# Designing an antibody against a Nocardia DUF4254 protein

The target is a DUF4254 domain-containing protein from Nocardia, possibly a single domain of it. The site is mostly helical, with adjoining loops, and mixes acidic and hydrophobic side chains.

Target sequence: MIVTPFPSRDAILAACRGFPTDDHPMLDAAGELALLHHRREQTPLWAAEELDWHRARLMRDIDLWVVMAAPSPHQDARIHTHTMGQVIDQIAQLTNLTYIALAAAPGSLFEDYSVQLDEAGHAYQDLADELAHGTRRLPALFPLA

Starting antibody Fv: VH: QVQLQESGPGLVKPSETLSLTCTVSGFYIGYFFLHWVRQAPGKGLEWLGVIFVGTPPQYNTPFTSRLTISVDTSKNQFSLKLSSVTAADTAVYYCARAPTTPLDHWGQGTLVTVSS VL: EIVLTQSPDFQSVTPKEKVTITCRASQSISMDLHWYQQKPDQSPKLLIKHANYLMSGIPSRFSGSGSGTDFTLTINSLEAEDAATYYCQQGLSLPLTFGQGTKLEIK

The two are predicted to dock like this:
Amino acid sequence: MIVTPFPSRDAILAACRGFPTDDHPMLDAAGELALLHHRREQTPLWAAEELDWHRARLMRDIDLWVVMAAPSPHQDARIHTHTMGQVIDQIAQLTNLTYIALAAAPGSLFEDYSVQLDEAGHAYQDLADELAHGTRRLPALFPLA
Amino acid sequence: QVQLQESGPGLVKPSETLSLTCTVSGFYIGYFFLHWVRQAPGKGLEWLGVIFVGTPPQYNTPFTSRLTISVDTSKNQFSLKLSSVTAADTAVYYCARAPTTPLDHWGQGTLVTVSS
Amino acid sequence: EIVLTQSPDFQSVTPKEKVTITCRASQSISMDLHWYQQKPDQSPKLLIKHANYLMSGIPSRFSGSGSGTDFTLTINSLEAEDAATYYCQQGLSLPLTFGQGTKLEIK
Repeated sequence: MIVTPFPSRDAILAACRGFPTDDHPMLDAAGELALLHHRREQTPLWAAEELDWHRARLMRDIDLWVVMAAPSPHQDARIHTHTMGQVIDQIAQLTNLTYIALAAAPGSLFEDYSVQLDEAGHAYQDLADELAHGTRRLPALFPLA
Repeated sequence: QVQLQESGPGLVKPSETLSLTCTVSGFYIGYFFLHWVRQAPGKGLEWLGVIFVGTPPQYNTPFTSRLTISVDTSKNQFSLKLSSVTAADTAVYYCARAPTTPLDHWGQGTLVTVSS
Repeated sequence: EIVLTQSPDFQSVTPKEKVTITCRASQSISMDLHWYQQKPDQSPKLLIKHANYLMSGIPSRFSGSGSGTDFTLTINSLEAEDAATYYCQQGLSLPLTFGQGTKLEIK
């Protein structure tokens, strides 16, 4: 029996949709990232720098929390390609893209984003389970310059 | 309904140990950094230390020899002990939580007076 | 240790006016600065995290700006309930440190 500190896939998805199911740092950050992606879509590219700095800070906060909360990896744990903050940010982005596509676009674009979101959610769940078992490890945090 | 509540004696004699307990509800204390902060009457905020469940606590430098922070997850509580107190330790003591470093919820505070 | 210096220490302000409070760090803290409001006989309340992220439930008249060493809290149209002491706090490194506070009163 493994007690995992990580929220479930469904909890992450609900938080990104604005309906967090628990008071948890990863769920709070996921919801805030989703709101920032929404604001980013309404902001001209040349004016989005402050939003991108805040997104990077939220991703960093997730990563620091994971360093403290995850069990130590086994010596043969396989390294993942992305940090947990990057994984959650992608799920938040895809969540926003499904809402935009549903509101404005033909069904095929919405269906494409929905498939990507479903896959990202399952990939998150697999990563969270492996982190909790110590069979995966994450890349080193990028230093702030 | 996130709540934190400090409890303990409001009066402590010099040279003795100040002991406070923070009881929490509405969240699992193992998900958050748990802090103690104090405020002398009419003065600003002073950070005392932090604990994350399962890791050693970290203390502000002037308090490293006198301060102990501990946690009891089965009671949803974390505690502060400050030994060898003087009048300079008279303050309102707050417990607080953080996902990382912003202290997003605070207890209501408890005044501890150090007096003979 | 990172020292935070707020300005002004005290300000008396008429309702509906714009108020600006500054916080200066002794070294760069990127955007790891948080703002708190403390009303008399109350505990501090987090208003803004990471320099400019407004917490849920905080009125939109509050905003934050800055990065590096210079940070600003702005109240666009002051209301009577905003009379309080305001603190900045850095989150870059331990020990966590607070500014000395800015007391805001209503004329």

Binder residues are marked HC (heavy chain) or LC (light chain), and all others belong to the target. Numbering runs sequentially along each chain. Every structure and binding outcome here is computed rather than measured. Each candidate is built on the template, the best design so far.

## CDR-H3, CDR-H1 and CDR-L1

Problem: Can HC P99R be regarded as beneficial for engaging the target?

Solution: Yes, it is predicted to be beneficial. Proline touches only P25, whereas arginine also lies against D28 and A29 and forms a salt bridge with target E32. A long, positive side chain seems to suit this acidic patch. This candidate becomes the template.

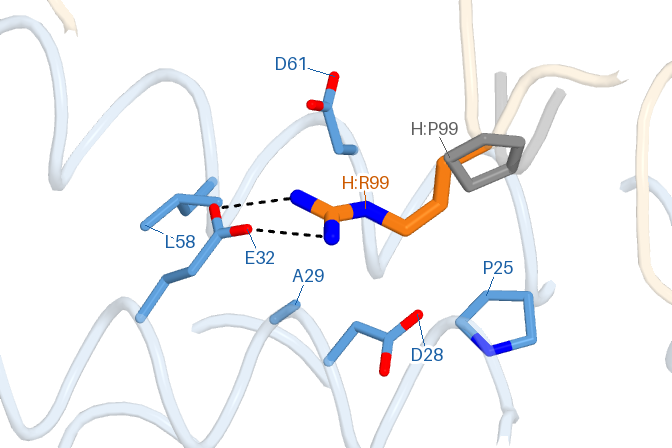
HC P99R near target P25, D28, A29 and E32, with the old side chain gray, the new one orange and target residues blue. Here and below, any dashes link polar atoms that lie close in one sampled model; the text goes by what most predictions agree on, which may be fewer bonds.

Problem: Would you expect HC Y28N/LC D32E to loosen the binder's hold?

Solution: No, the predicted hold tightens, and both replacements carry forward. HC position 28 has no lasting contact before or after, while LC E32 keeps the aspartate's salt bridge to R57. HC F52 and HC T55 lose some packing. These contacts do not explain the gain, and neither replacement can be credited alone.

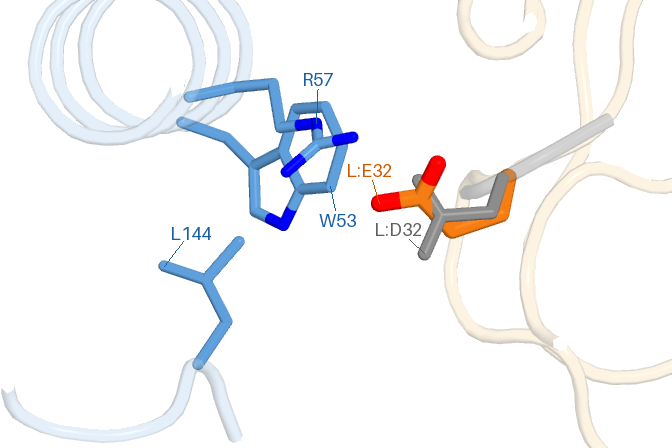
LC D32E beside target W53 and R57.

Problem: Suppose someone swaps in HC Y31D. Is that an upgrade for binding?

Solution: No, it is a large predicted downgrade. The tyrosine nestles against P5, H24, P25 and W65, with a backbone hydrogen bond to W65. With aspartate, no reliable binding arrangement emerges. A short, charged group probably cannot replace a ring among these rings.

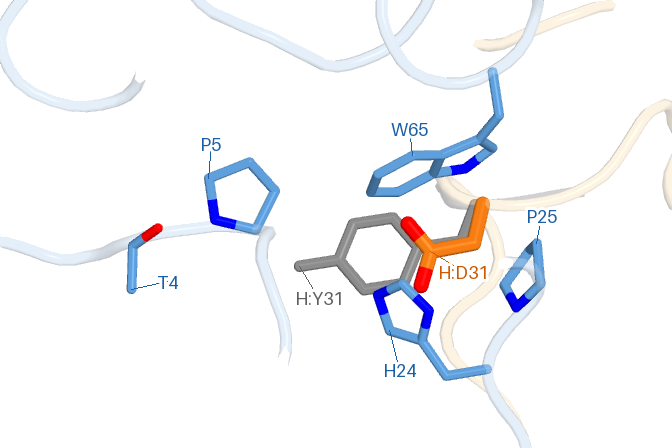
HC Y31D overlaid on the template's pose, near target P5, H24, P25 and W65.

Problem: Does HC R97T benefit engagement of the target?

Solution: No, it is predicted to be detrimental. Arginine pairs with D23, while threonine makes no persistent contact. HC F52 and HC T55 regain packing, but LC Y53 leaves target E32. The missing salt bridge is the likely cost.

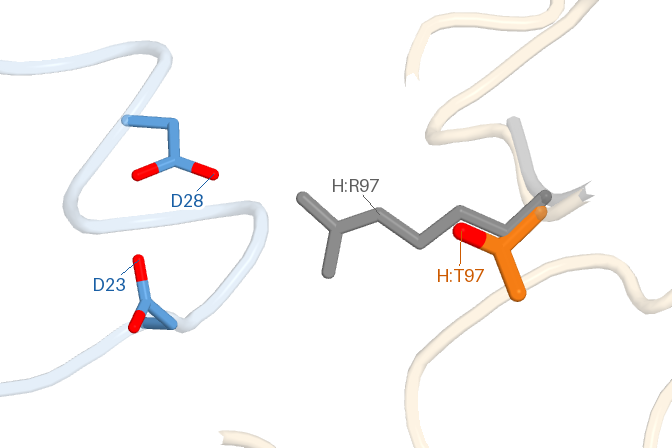
HC R97T with target D23 and D28.

## The aromatic contacts and the CDR-L2 region

Problem: Would you expect HC Y31W/F52G to weaken the grip?

Solution: Yes, the modelled grip weakens greatly. In the template, HC Y31 sits between the target's loops and W65, and HC F52 rests on M68. The candidate cannot be placed with confidence. Tryptophan may be too bulky and glycine removes a hydrophobic side chain, but their effects cannot be separated.

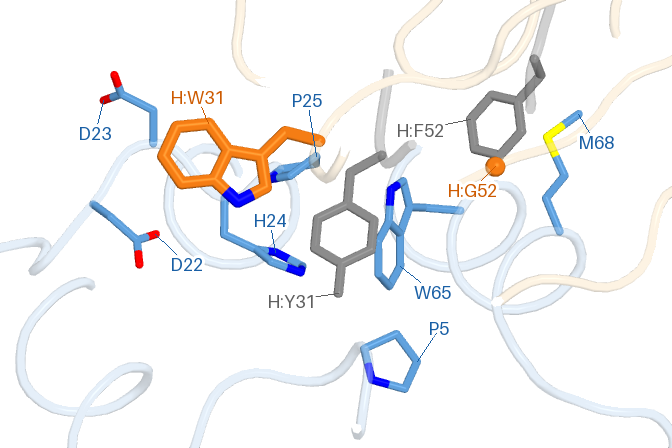
HC Y31W/F52G with target P5, H24, P25, W65 and M68.

Problem: Suppose LC Y53V goes in. Would binding be upgraded?

Solution: No, the prediction is more of a wash, and the template stays. Tyrosine touches target E32, L36 and H54, while valine keeps only H54. Other shifts may balance out: the bridge from LC E32 to R57 disappears, for example, while LC S30 gains a hydrogen bond to W53.

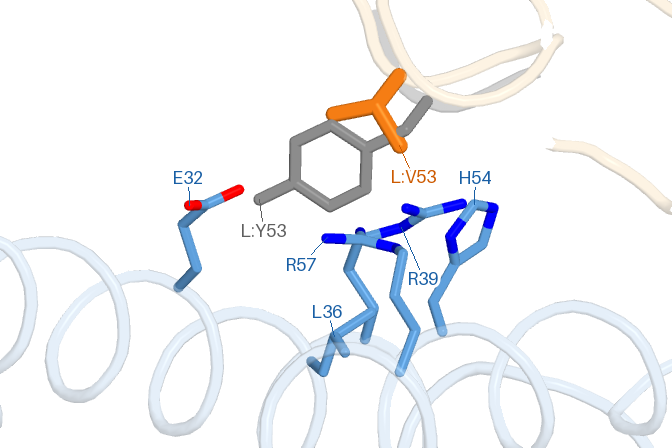
LC Y53V with target E32, L36 and H54.

Problem: Can HC Y31I/LC N52Y be considered helpful for engagement?

Solution: No, it is predicted to be very harmful. The pair replaces both the ring beside W65 and an asparagine that hydrogen bonds to E50 and H54. No dependable complex results, and either replacement could be responsible.

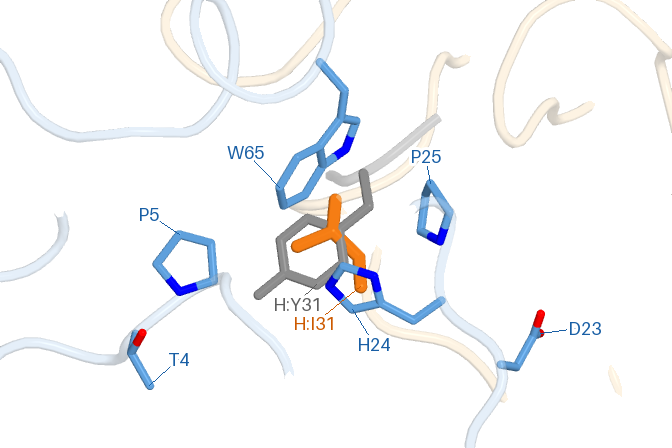
HC Y31I with target P5, H24, P25 and W65.

Problem: Would LC K49V loosen the hold on the target?

Solution: Yes, the computed hold loosens sharply. This framework lysine forms a salt bridge with target E32, whereas valine finds no stable partner. The bridge from LC E32 to R57 also goes. Packing regained by HC F52 and HC T55 apparently cannot compensate for the lost charge pairs.

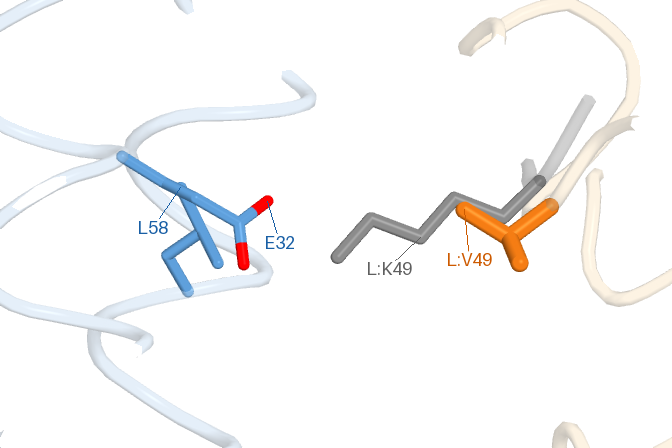
LC K49V with target E32 and L58.

Problem: Suppose someone introduces HC F27W. Is that a step up?

Solution: No, predicted binding is about level, so phenylalanine stays. Either ring leans on D23, and the larger one finds no additional partner.

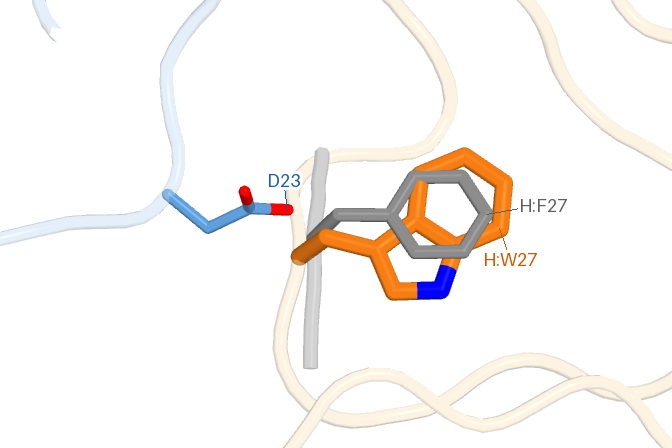
HC F27W beside target D23.

## The heavy-chain loops

Problem: Can HC Y31S/R99T be regarded as beneficial?

Solution: No, it is predicted to be strongly detrimental. Small polar side chains replace the tyrosine against W65 and the arginine that bridges to target E32, leaving no trustworthy pose. Both losses plausibly matter, though their shares are unknown.

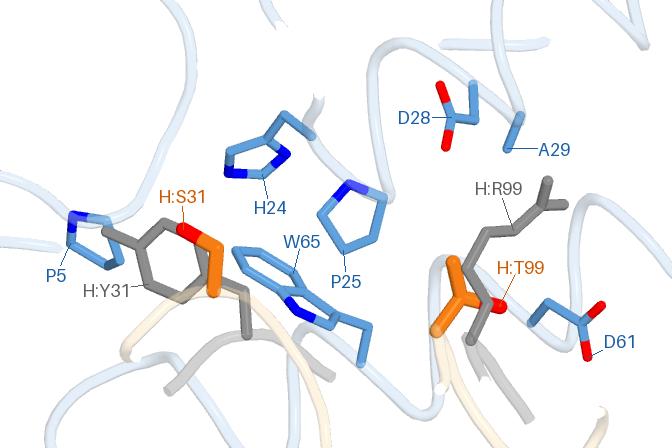
HC Y31S/R99T with target P25, D28, A29 and W65.

Problem: Would you expect HC T100D to loosen the hold?

Solution: No, the predicted hold tightens, and this candidate becomes the template. Threonine rests against D61, whereas aspartate forms a salt bridge with R57 and touches L64. It also sits close to the like charge of D61, but HC R99 now pairs with that residue, perhaps easing the repulsion. HC R99 gives up D28, and HC F33 gains contact with L64.

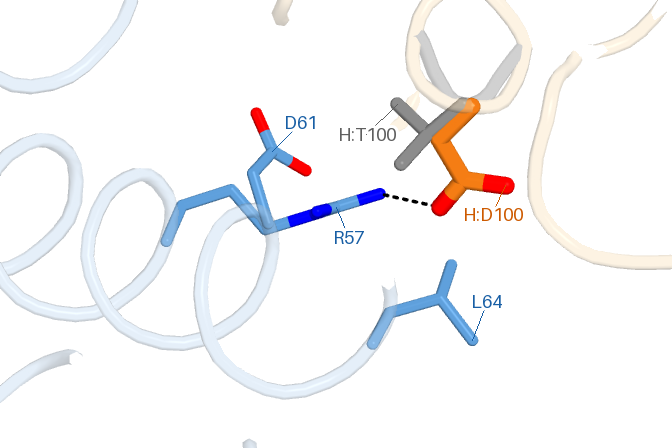
HC T100D with target R57, D61 and L64.

Problem: Suppose HC Y31D is swapped into this template. Is it an upgrade here?

Solution: No, it is again a steep predicted downgrade. Without the ring against P5, H24, P25 and W65, the binder has no convincing placement. The new salt bridges apparently cannot substitute for that packing.

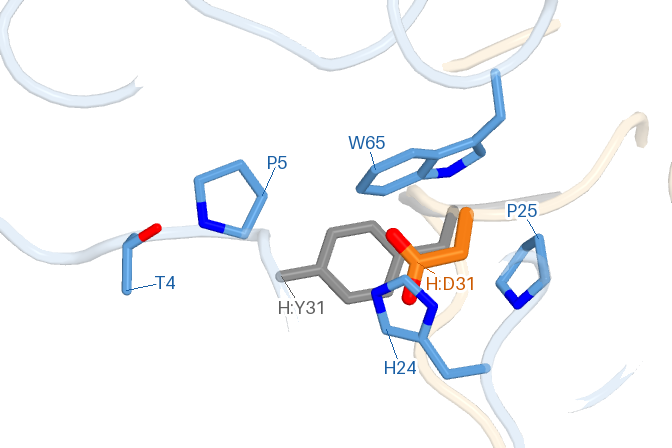
HC Y31D superimposed on the template's pose, with target P5, H24, P25 and W65.

Problem: Is HC T55S beneficial for engagement?

Solution: No, it is predicted to be inconsequential and is not kept. Threonine and serine both merely graze M68, so the lost methyl group probably contributes little.

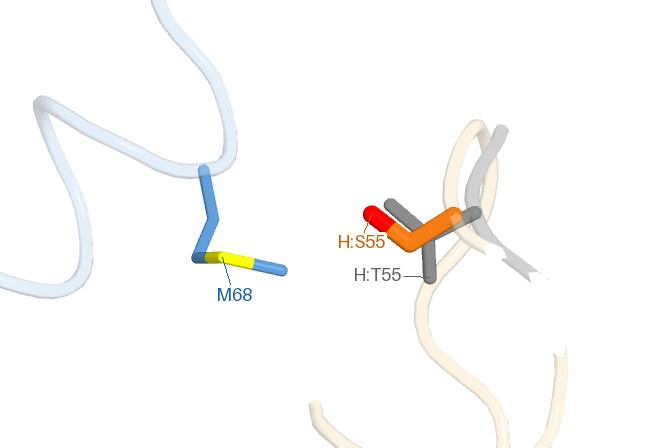
HC T55S near target M68.

Problem: Would you expect HC F52V to slacken the grip?

Solution: Yes, the modelled grip slackens greatly. Phenylalanine covers M68 and A69, and with valine the pose becomes uncertain. Because valine is also hydrophobic, the ring's reach or shape seems to matter.

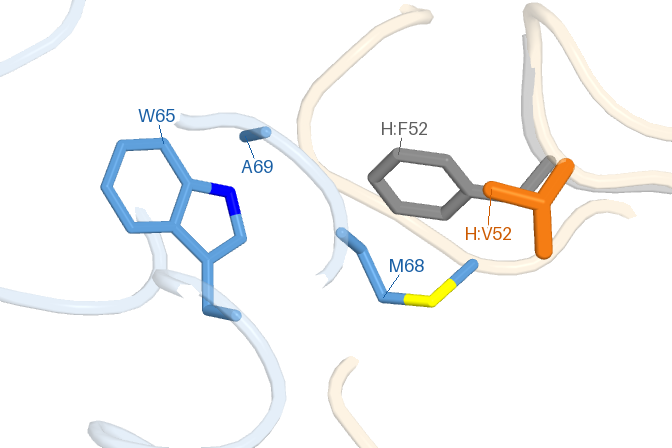
HC F52V overlaid on the template's pose, with target W65, M68 and A69.

Problem: Suppose someone makes the replacement HC Q58N. Does binding improve?

Solution: No, it is a predicted wash, and the template is unchanged. Neither amide keeps in touch with the target, so shortening the side chain presumably disturbs little.

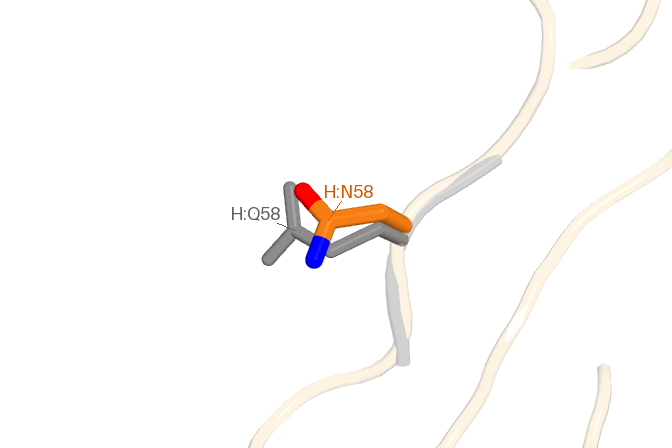
HC Q58N, with no target residue close enough to draw.

## CDR-L1 and target R57

Problem: Can LC E32Y be regarded as beneficial for engaging the target?

Solution: No, it is predicted to be highly detrimental. Glutamate forms a salt bridge with R57, as aspartate does in the starting design, but tyrosine yields no reliable complex. Lost charge, added bulk or both may be the cause.

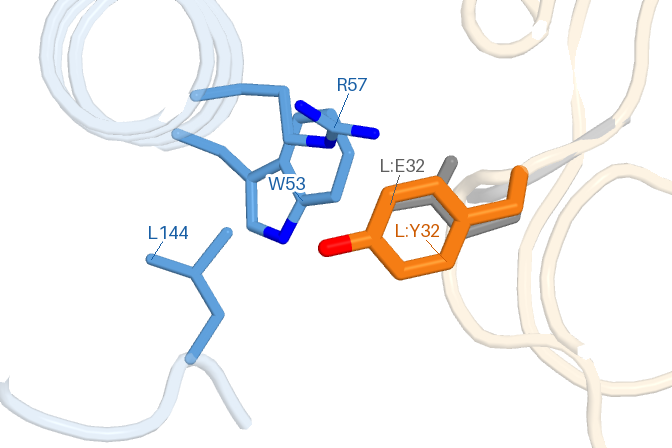
LC E32Y overlaid on the template's pose, with target W53 and R57.

## The whole interface

The best design carries HC Y28N/P99R/T100D and LC D32E. Its predicted binding is far better than that of the starting design, and its interface is modelled with confidence.

Final sequence: VH: QVQLQESGPGLVKPSETLSLTCTVSGFNIGYFFLHWVRQAPGKGLEWLGVIFVGTPPQYNTPFTSRLTISVDTSKNQFSLKLSSVTAADTAVYYCARARDTPLDHWGQGTLVTVSS VL: EIVLTQSPDFQSVTPKEKVTITCRASQSISMELHWYQQKPDQSPKLLIKHANYLMSGIPSRFSGSGSGTDFTLTINSLEAEDAATYYCQQGLSLPLTFGQGTKLEIK

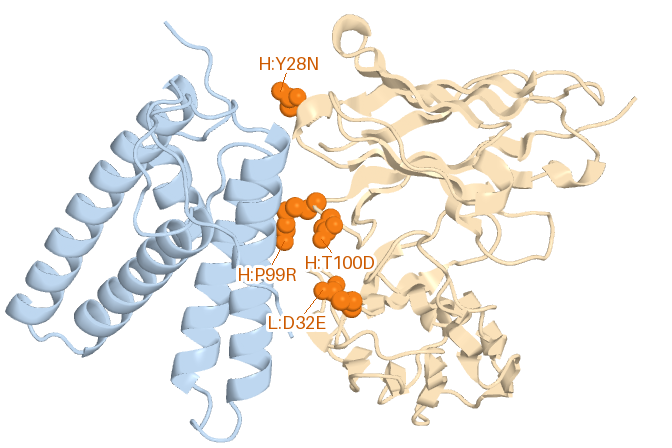
The final complex, with the target pale blue, the binder pale orange and side chains that differ from the start as orange spheres.

The predictions favor charges matched to local partners. Positive side chains suit the target's acids: HC R97 meets D23, LC K49 meets target E32, and HC R99 reaches both target E32 and D61. Acidic side chains at LC position 32 and HC position 100 suit R57.

They also favor aromatic packing, with HC Y31 against P5, H24, P25 and W65, and HC F52 over M68 and A69. HC positions 27, 55 and 58 and LC position 53 tolerate the replacements tried, without clear gain. To preserve predicted binding, avoid giving up the rings of HC Y31 and HC F52 or trading the salt-bridging residues for neutral ones.